The target is a bacterial protein containing a polymerase nucleotidyl transferase domain, and the sequence used here may cover only part of the full protein.

Target sequence: MTPLDQYSRIINDLCEKHKVKRLYAFGSVLTDKFSETSDIDFMVDFDSIDLQQYADNYFSLKFALEETLHRRVDLLEERALKNPFFKKAVEGQRRLIYGS

Its binding site combines a largely hydrophobic helical face with a neighbouring strand that carries acidic side chains. The binder is an 80-residue helical minibinder.

Starting design: NLKRRVERALGHREAIHILDITRALLPGASLEDRKAFVKTWIRHFVKRFLNLTPAEIDEAVEIGFDFADREFGLDRYLSQ

This is the structural model for those sequences.
């Protein structure tokens, strides 16, 4: 059970609205070190989005998650990750929040 | 001033993120098309995170673009 579970319905609605294919949580939110001052780390992969609307869609989701969760959100795009060590570390310790 | 505000808000993390997602979303695109997308992303960023007048937005986009170029080298980074 994570701190995110109480928000699952709202997060699912936001993901649908913002054309999210998959959303994962990772980092401190999944650990005992998570606190009231911790940022929440998400990794996102979007469905097909018109490129002219992509940036607005990304920031709209990030902002809505921050408002819902009452804290800063670090929203990483799975397709933009280039550091293979960081990518493997996240893939090994992430939790699926939305999608399949 | 506007330059300082834009460069502080964008920073290295957002600038590199914009460049990485541009390459990922536009794998076969020309350098010019990738640069145009970078400017589009910067425009959305500054509009959402800086309280800018309409007159300031175009200048802020150019400031952010020049910052990313200075810090990372857009021709090299976006040609991959």
């Amino acid at each position: 059970m994570t701190p995110l579970d109480q928000y699952s319905r709202i997060i699912n609605d936001l993901c649908e609205k913002h054309k999210v294919k998959r959303l994962y949580a990772f980092g401190s939110v999944l650990t005992d070190k998570f606190s009231e001052t911790s940022d929440i780390d998400f990794m996102v992969d979007f469905d097909s989005i018109d490129l002219q609307q992509y940036a607005d869609n990304y920031f709209s989701l990030k902002f809505a998650l921050e408002e819902t969760l009452h804290r800063r959100v670090d929203l990483l795009e799975e397709r933009a990750l280039k550091n293979p060590f960081f990518k493997k570390a996240v893939e090994g310790q992430r939790r699926l929040i939305y999608g399949s | 001033n506007l330059k300082r505000r834009v460069e502080r808000a964008l920073g290295h993390r957002e600038a590199i993120h914009i460049l990485d997602i541009t390459r990922a979303l536009l794998p076969g695109a020309s350098l010019e098309d990738r640069k145009a997308f970078v400017k589009t992303w910067i425009r959305h960023f500054v509009k959402r995170f800086l309280n800018l007048t309409p007159a300031e937005i175009d200048e802020a986009v150019e400031i952010g673009f020049d910052f990313a170029d200075r810090e990372f080298g857009l021709d090299r980074y976006l040609s991959q």

On the target, the helical face presents Leu51, Tyr54, Ala55, Tyr58, Phe59 and Phe63, with Asp56 alongside. The strand runs from Asp74 to Glu77, and Arg79 and Ala80 lie just beyond it. The binder meets this surface mainly through its second and third helices. Every structure and binding outcome described here is a computational prediction rather than a measurement.

## Round 1: D20W and F37I

Two substitutions enter the starting design together. D20W replaces an aspartate in binder helix 2 that rests against target Ala80 and Lys82, and F37I replaces a helix 3 phenylalanine that only grazes target Leu51. The prediction classes the pair as strongly affinity-reducing. No reliable bound arrangement emerges, so contacts cannot show which change is responsible. The start remains the working design.

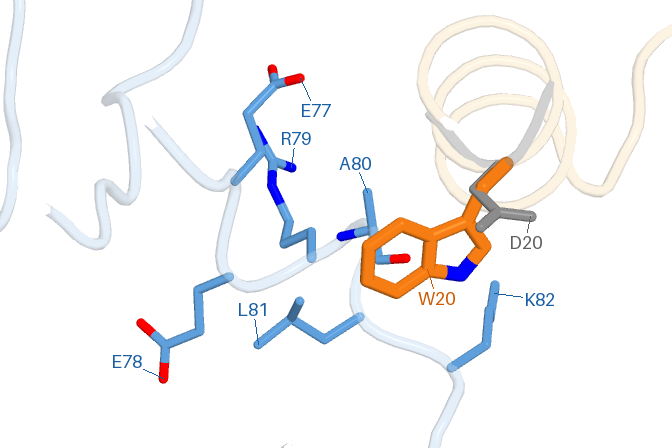
D20W is laid onto the earlier design's pose near target Ala80 and Lys82, with the old side chain gray, the new one orange and target residues blue. Throughout, dashed lines are the polar contacts of just the one model drawn; only those that persist from model to model count as bonds in the text.

## Round 2: E14V

E14V puts valine in place of a helix 2 glutamate that lies at the very edge of target Phe59. With this change, the binder is expected to bind less readily. The variant cannot be placed on the target with confidence, which leaves the decline unexplained, and Glu14 stays in the working design.

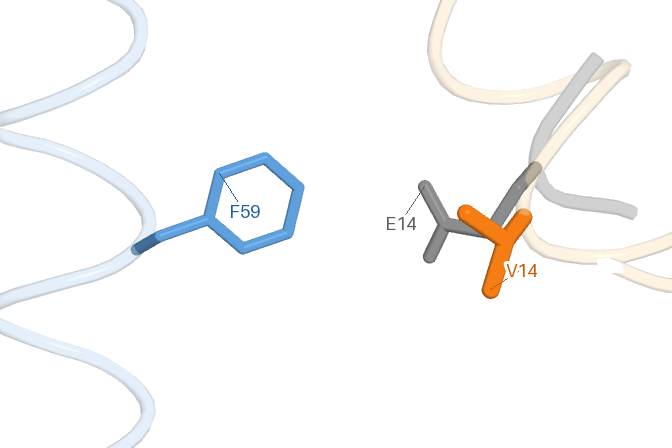
E14V is shown beside target Phe59.

## Round 3: H44N

Binder His44, in helix 3, lies against target Ala55, Asp56 and Phe59, and H44N exchanges its ring for a smaller amide. The variant's affinity is estimated to be higher than that of the working design. Asparagine keeps the same neighbours and adds a hydrogen bond to the backbone of Asp56, although the benefit may simply come from having less bulk close to the target helix. H44N is carried forward.

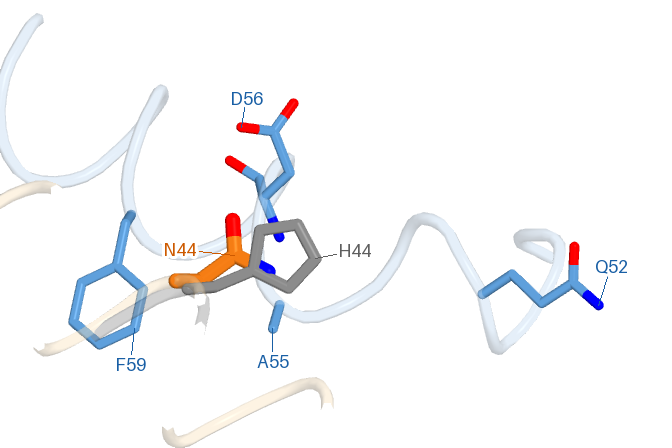
H44N is shown with target Ala55, Asp56 and Phe59.

## Round 4: I21R and N44V

I21R alters a helix 2 isoleucine that touches target Glu77 and Ala80, while N44V removes the amide bonded to the backbone of target Asp56. When both are applied, binding should persist about unchanged. Binder Arg21 forms a salt bridge with Glu77, and Val44 keeps the packing without the hydrogen bond. Binder His17 and Ala24 lose their packing against target Tyr58 and Arg79, respectively. Gains and losses may cancel, and neither substitution is kept.

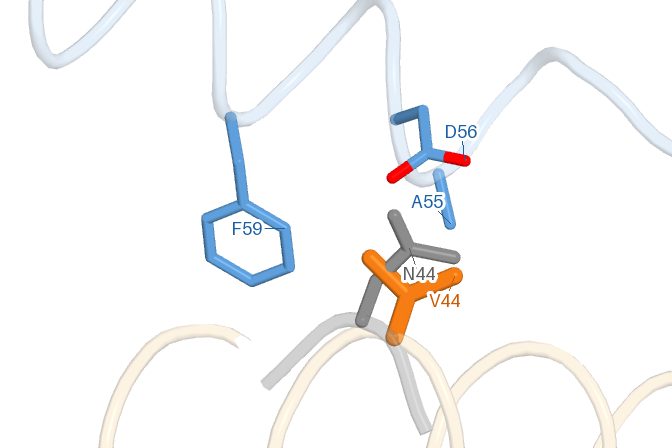
N44V is shown facing target Ala55, Asp56 and Phe59.

## Round 5: W41V

W41V shrinks the helix 3 tryptophan that sits among target Tyr54, Ala55, Tyr58 and Phe59. The predicted direction for binding is sharply downward. The complex has no dependable geometry, but a short, branched valine probably cannot reach far enough to fill this aromatic patch. The working design retains Trp41.

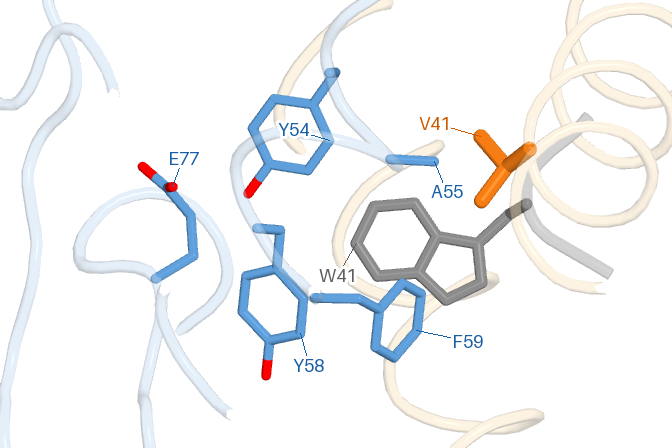
W41V is shown among target Tyr54, Ala55, Tyr58 and Phe59.

## Round 6: R48N

R48N shortens a helix 3 arginine that forms a salt bridge with target Asp56 and lies across Phe59 and Phe63. The substitution is computed to be affinity-reducing. Asparagine retains only the contact with Phe63. The charge pair is gone, but the loss of a side chain large enough to cover Phe59 may matter more. The variant is set aside.

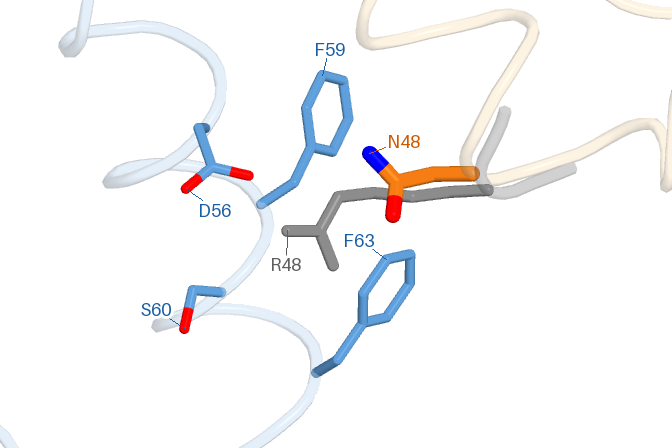
R48N is shown with target Asp56, Phe59 and Phe63.

## Round 7: F37W

In the working design, Phe37 of helix 3 leans on target Leu51 and Tyr54, and F37W enlarges its ring. So modified, the binder is predicted to engage the target less readily. Tryptophan touches the same residues, but binder Phe49 parts from target Phe63. The extra bulk may shift how helix 3 lies along the target, and the substitution is not adopted.

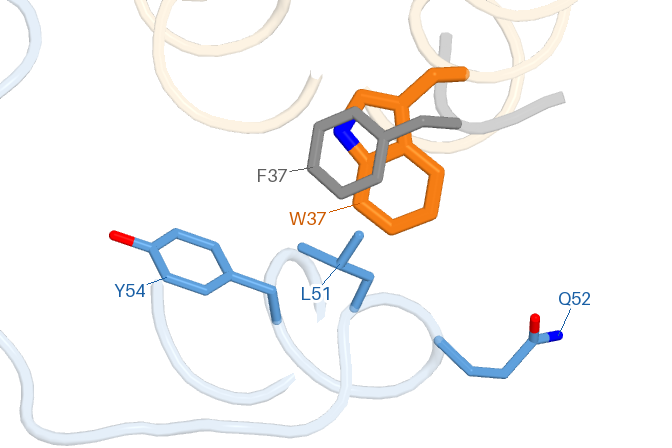
F37W is shown next to target Leu51, Gln52 and Tyr54.

## Round 8: N44T

N44T replaces the binder asparagine that contacts target Ala55, Asp56 and Phe59 and bonds to the Asp56 backbone. The estimated affinity is close to that of the working design. Threonine preserves the packing but not the bond, which suggests that the bond is dispensable. Elsewhere, binder Glu14 gains a salt bridge with target Lys62, binder His17 moves its hydrogen bond from target Glu77 to Tyr58, and binder Ala24 leaves target Arg79. The working design keeps Asn44.

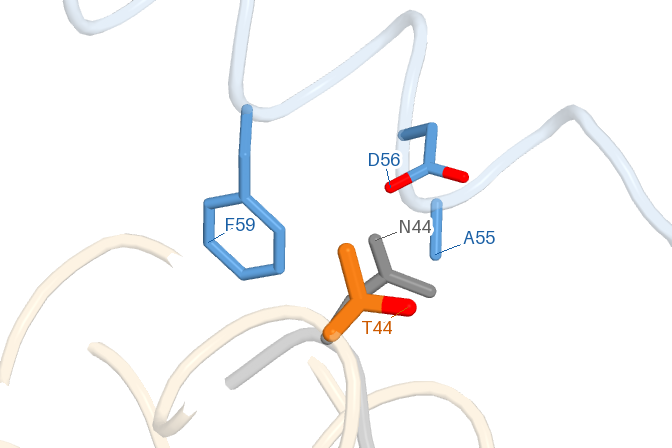
N44T is shown against target Ala55, Asp56 and Phe59.

## Round 9: F49I

F49I removes a helix 3 ring that meets target Phe59 and Phe63. With it applied, the modelled hold on the target stays much the same. Isoleucine reaches only Phe63, while binder Arg48 picks up target Ser60. An aromatic ring seems unnecessary here, but the change offers no clear advantage and is left out.

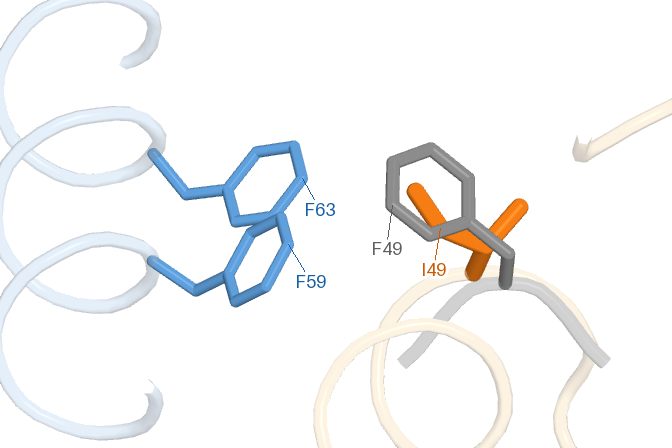
F49I is shown near target Phe59 and Phe63.

## Round 10: E14V and N44A

E14V again replaces the glutamate at the fringe of target Phe59, now alongside N44A, which trims the asparagine facing target Ala55, Asp56 and Phe59. For this pair, predicted binding moves upward. Binder Val14 settles against Phe59, and Ala44 keeps its neighbours without the backbone bond. Binder Arg13 gains a salt bridge with target Asp39 and contact with Asp74, and binder His17 packs against target Glu77. Binder Leu26 loses target Leu51, and binder Arg48 its salt bridge with Asp56.

Valine adds nonpolar surface and alanine favors a helix, so either could contribute. E14V alone fares worse in the His44 background and N44A is not tested alone, so the credit belongs to the pair. Both enter the working design.

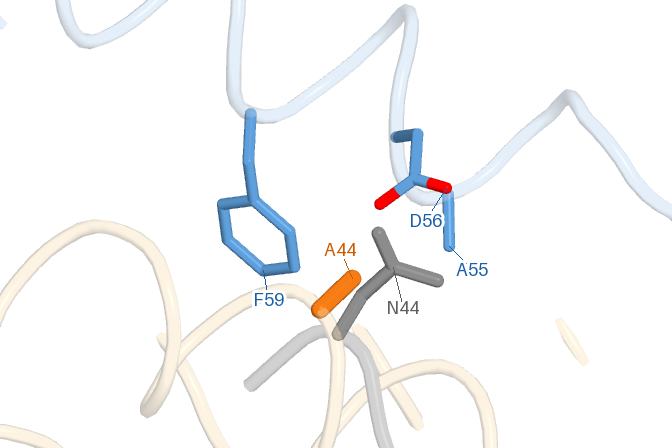
N44A is shown with target Ala55, Asp56 and Phe59.

## Round 11: W41M

W41M puts a flexible methionine in place of the rigid binder tryptophan lying against target Tyr54, Ala55, Tyr58 and Phe59. The prediction classes this substitution as strongly affinity-enhancing. Methionine keeps all these partners, and binder Ile21 now also reaches Tyr54 and Tyr58. Binder His17 trades packing against target Tyr58 and Glu77 for a hydrogen bond to Asp74, while binder Arg13 loses its bridge to target Asp39.

Methionine plausibly has the reach that valine lacks, yet is slim enough to let helix 2 close in on the tyrosines. W41M is carried forward.

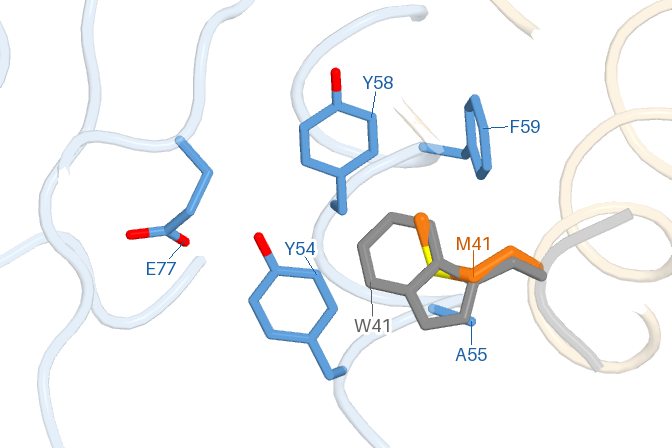
W41M is shown amid target Tyr54, Ala55, Tyr58 and Phe59.

## Round 12: F45L

F45L changes a helix 3 phenylalanine that rests on target Phe59. The resulting binder is expected to bind about as readily as before. Leucine holds Phe59 and adds target Phe63, which binder Arg48 now touches too. Hydrophobic character appears sufficient at this position, though the added contacts bring no evident benefit. The working design keeps Phe45.

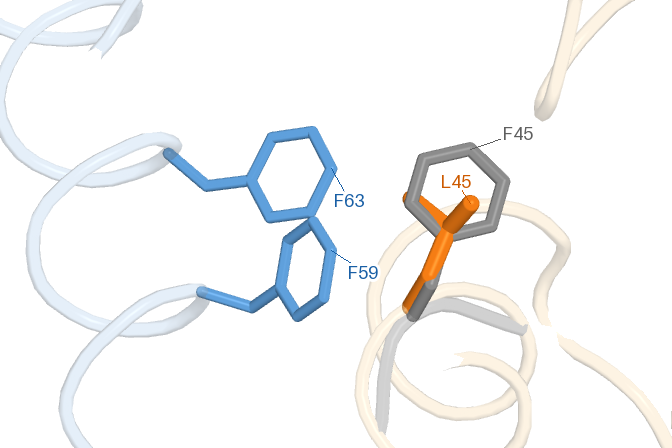
F45L is shown beside target Phe59 and Phe63.

## Round 13: F37N

F37N puts a small polar amide where the binder's ring covers target Leu51 and Tyr54. This variant's affinity is estimated to be far below that of the working design. Asparagine scarcely reaches Leu51 and leaves Tyr54 altogether. Binder His17 also loses target Asp74 and Leu76, and new contacts along helix 3, such as binder Thr40 with target Gln52, do not compensate. Uncovering this hydrophobic end of the site is the likely cost, and the binder keeps Phe37.

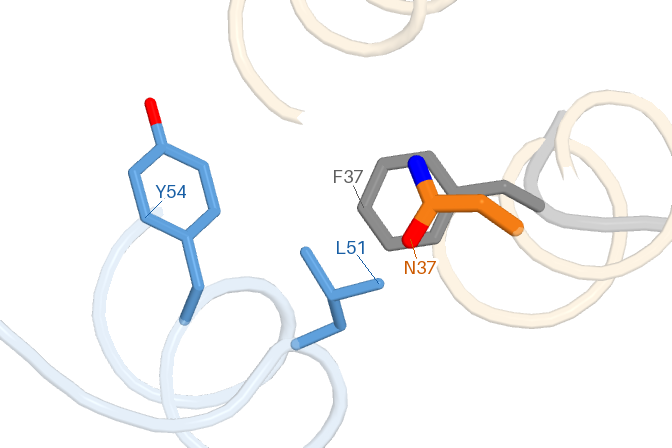
F37N is shown with target Leu51 and Tyr54.

## Round 14: F49Y

F49Y adds a hydroxyl to a binder ring that now contacts target Phe59, Lys62 and Phe63. When it is applied, binding should remain roughly level. Tyrosine sits against target Phe63 and Glu66, hydrogen bonding to Glu66 and to the Phe63 backbone. These gains may be offset by the lost Phe59 and Lys62 contacts and by the loss of the bond between binder His17 and target Asp74. The substitution is not retained.

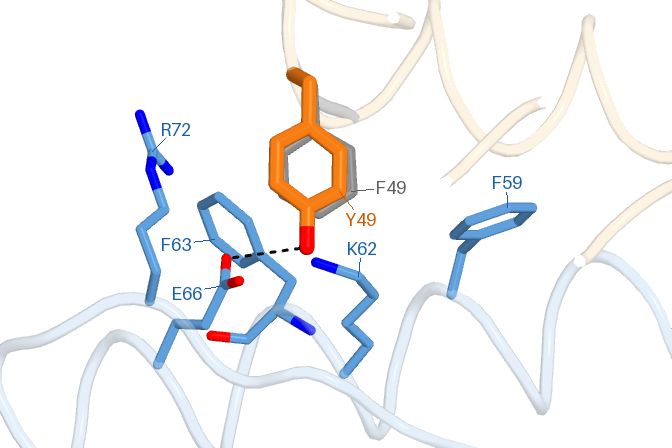
F49Y is shown near target Phe59, Lys62, Phe63 and Glu66.

## Round 15: F67Y

F67Y modifies a phenylalanine in binder helix 4 that has no lasting contact with the target. Computed binding shows no clear shift in either direction. Tyrosine likewise stays out of the interface, which probably accounts for the result, and the working design is unchanged.

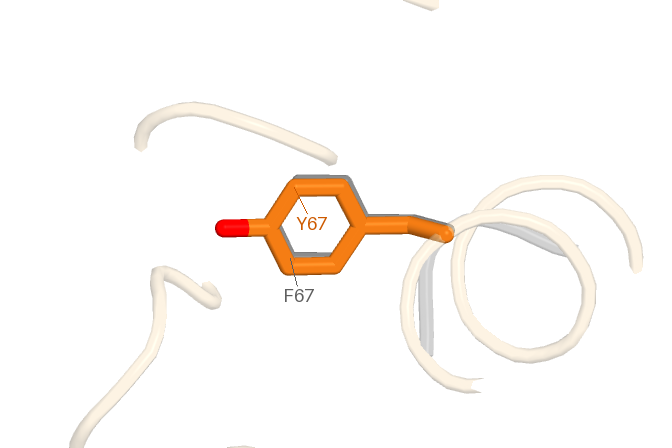
F67Y is shown with no target residue near enough to draw.

## Round 16: I21E

I21E places a negative charge where the helix 2 isoleucine meets target Tyr54, Tyr58 and Glu77. The substitution is predicted to be severely affinity-reducing. Glutamate forms hydrogen bonds to Tyr54 and the Glu77 backbone, but it gives up packing against the tyrosines and approaches the Glu77 carboxylate. Binder His17 shifts from target Asp74 and Leu76 to Tyr58. Since arginine is tolerated here in round 4, albeit alongside N44V, charge repulsion is a likelier cause than polarity alone. The binder retains Ile21.

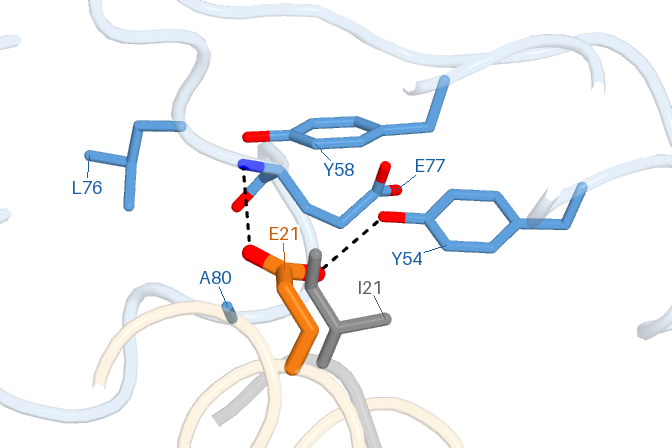
I21E is shown among target Tyr54, Tyr58 and Glu77.

## Round 17: H17K

H17K replaces the helix 2 histidine that hydrogen bonds to target Asp74 and lies against both it and Leu76. Carrying lysine, the binder is modelled as binding much as before. A salt bridge with Asp74 takes the place of those contacts, apparently in an even exchange, with a few other contacts shifting nearby. The working design keeps His17.

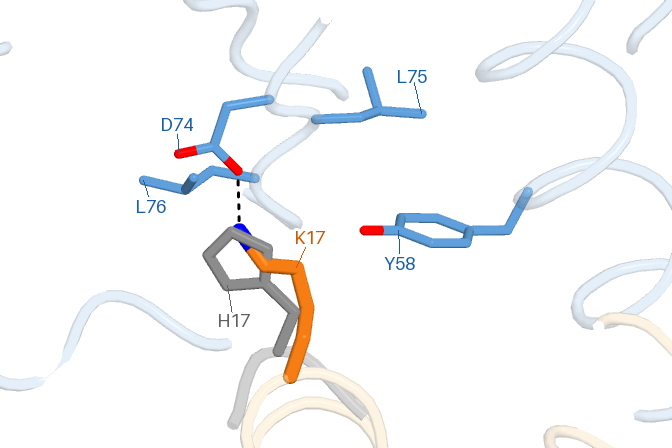
H17K is shown with target Tyr58, Asp74 and Leu76.

## Round 18: R48H

R48H replaces the binder arginine that now touches target Asp56, Phe59 and Ser60 and again forms a salt bridge with Asp56. The variant's estimated affinity is near that of the working design. Histidine lacks the salt bridge but covers target Phe59, Ser60 and Phe63, and binder Phe45 also reaches Phe63. Set beside R48N, this suggests that covering Phe59 matters more than the charge pair. The substitution is not adopted.

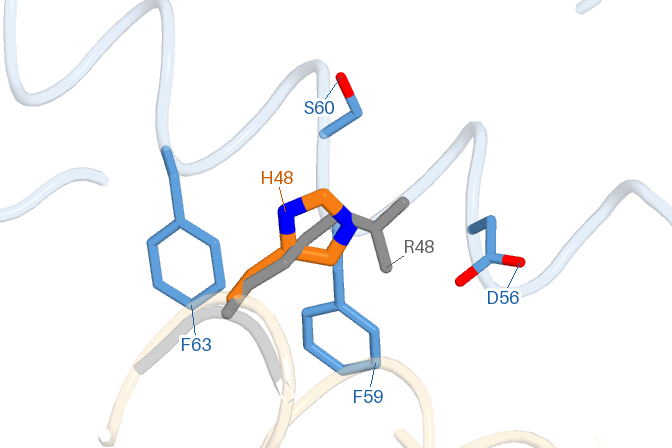
R48H is shown alongside target Asp56, Phe59, Ser60 and Phe63.

## The final design and what the target favors

The best design overall is that of round 11. It differs from the start by E14V, W41M and H44A, the last reached by way of asparagine. It is predicted to bind far better than the start, and its interface is modelled with confidence.

Final design: NLKRRVERALGHRVAIHILDITRALLPGASLEDRKAFVKTMIRAFVKRFLNLTPAEIDEAVEIGFDFADREFGLDRYLSQ

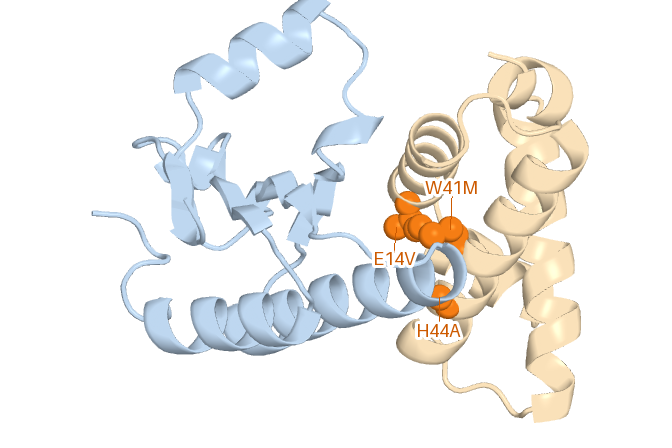
The whole final complex is shown with the target pale blue, the binder pale orange and the side chains that differ from the start as orange spheres.

The predictions favor a binder whose helix 3 covers the target's hydrophobic face with side chains of well-matched size. At binder position 41, facing target Tyr54, Ala55, Tyr58 and Phe59, methionine does much better than tryptophan, and valine much worse. Position 37 favors phenylalanine against target Leu51 and Tyr54, over both bulkier tryptophan and polar asparagine. Position 44 suits residues smaller than histidine and appears to need no hydrogen bond, with alanine favored in combination with Val14. Position 48 accepts arginine or histidine, both of which reach target Phe59, while position 45 tolerates leucine and position 49 isoleucine or tyrosine.

Along binder helix 2, the predictions favor side chains compatible with the acidic strand: Arg13 and either histidine or lysine at position 17 meet target Asp74, and binder Ile21 spans the target's tyrosines and Glu77. The changes to avoid are a negative charge at position 21, the pairing of D20W with F37I, and short side chains at positions 37, 41 and 48 that leave the target's aromatic surface uncovered.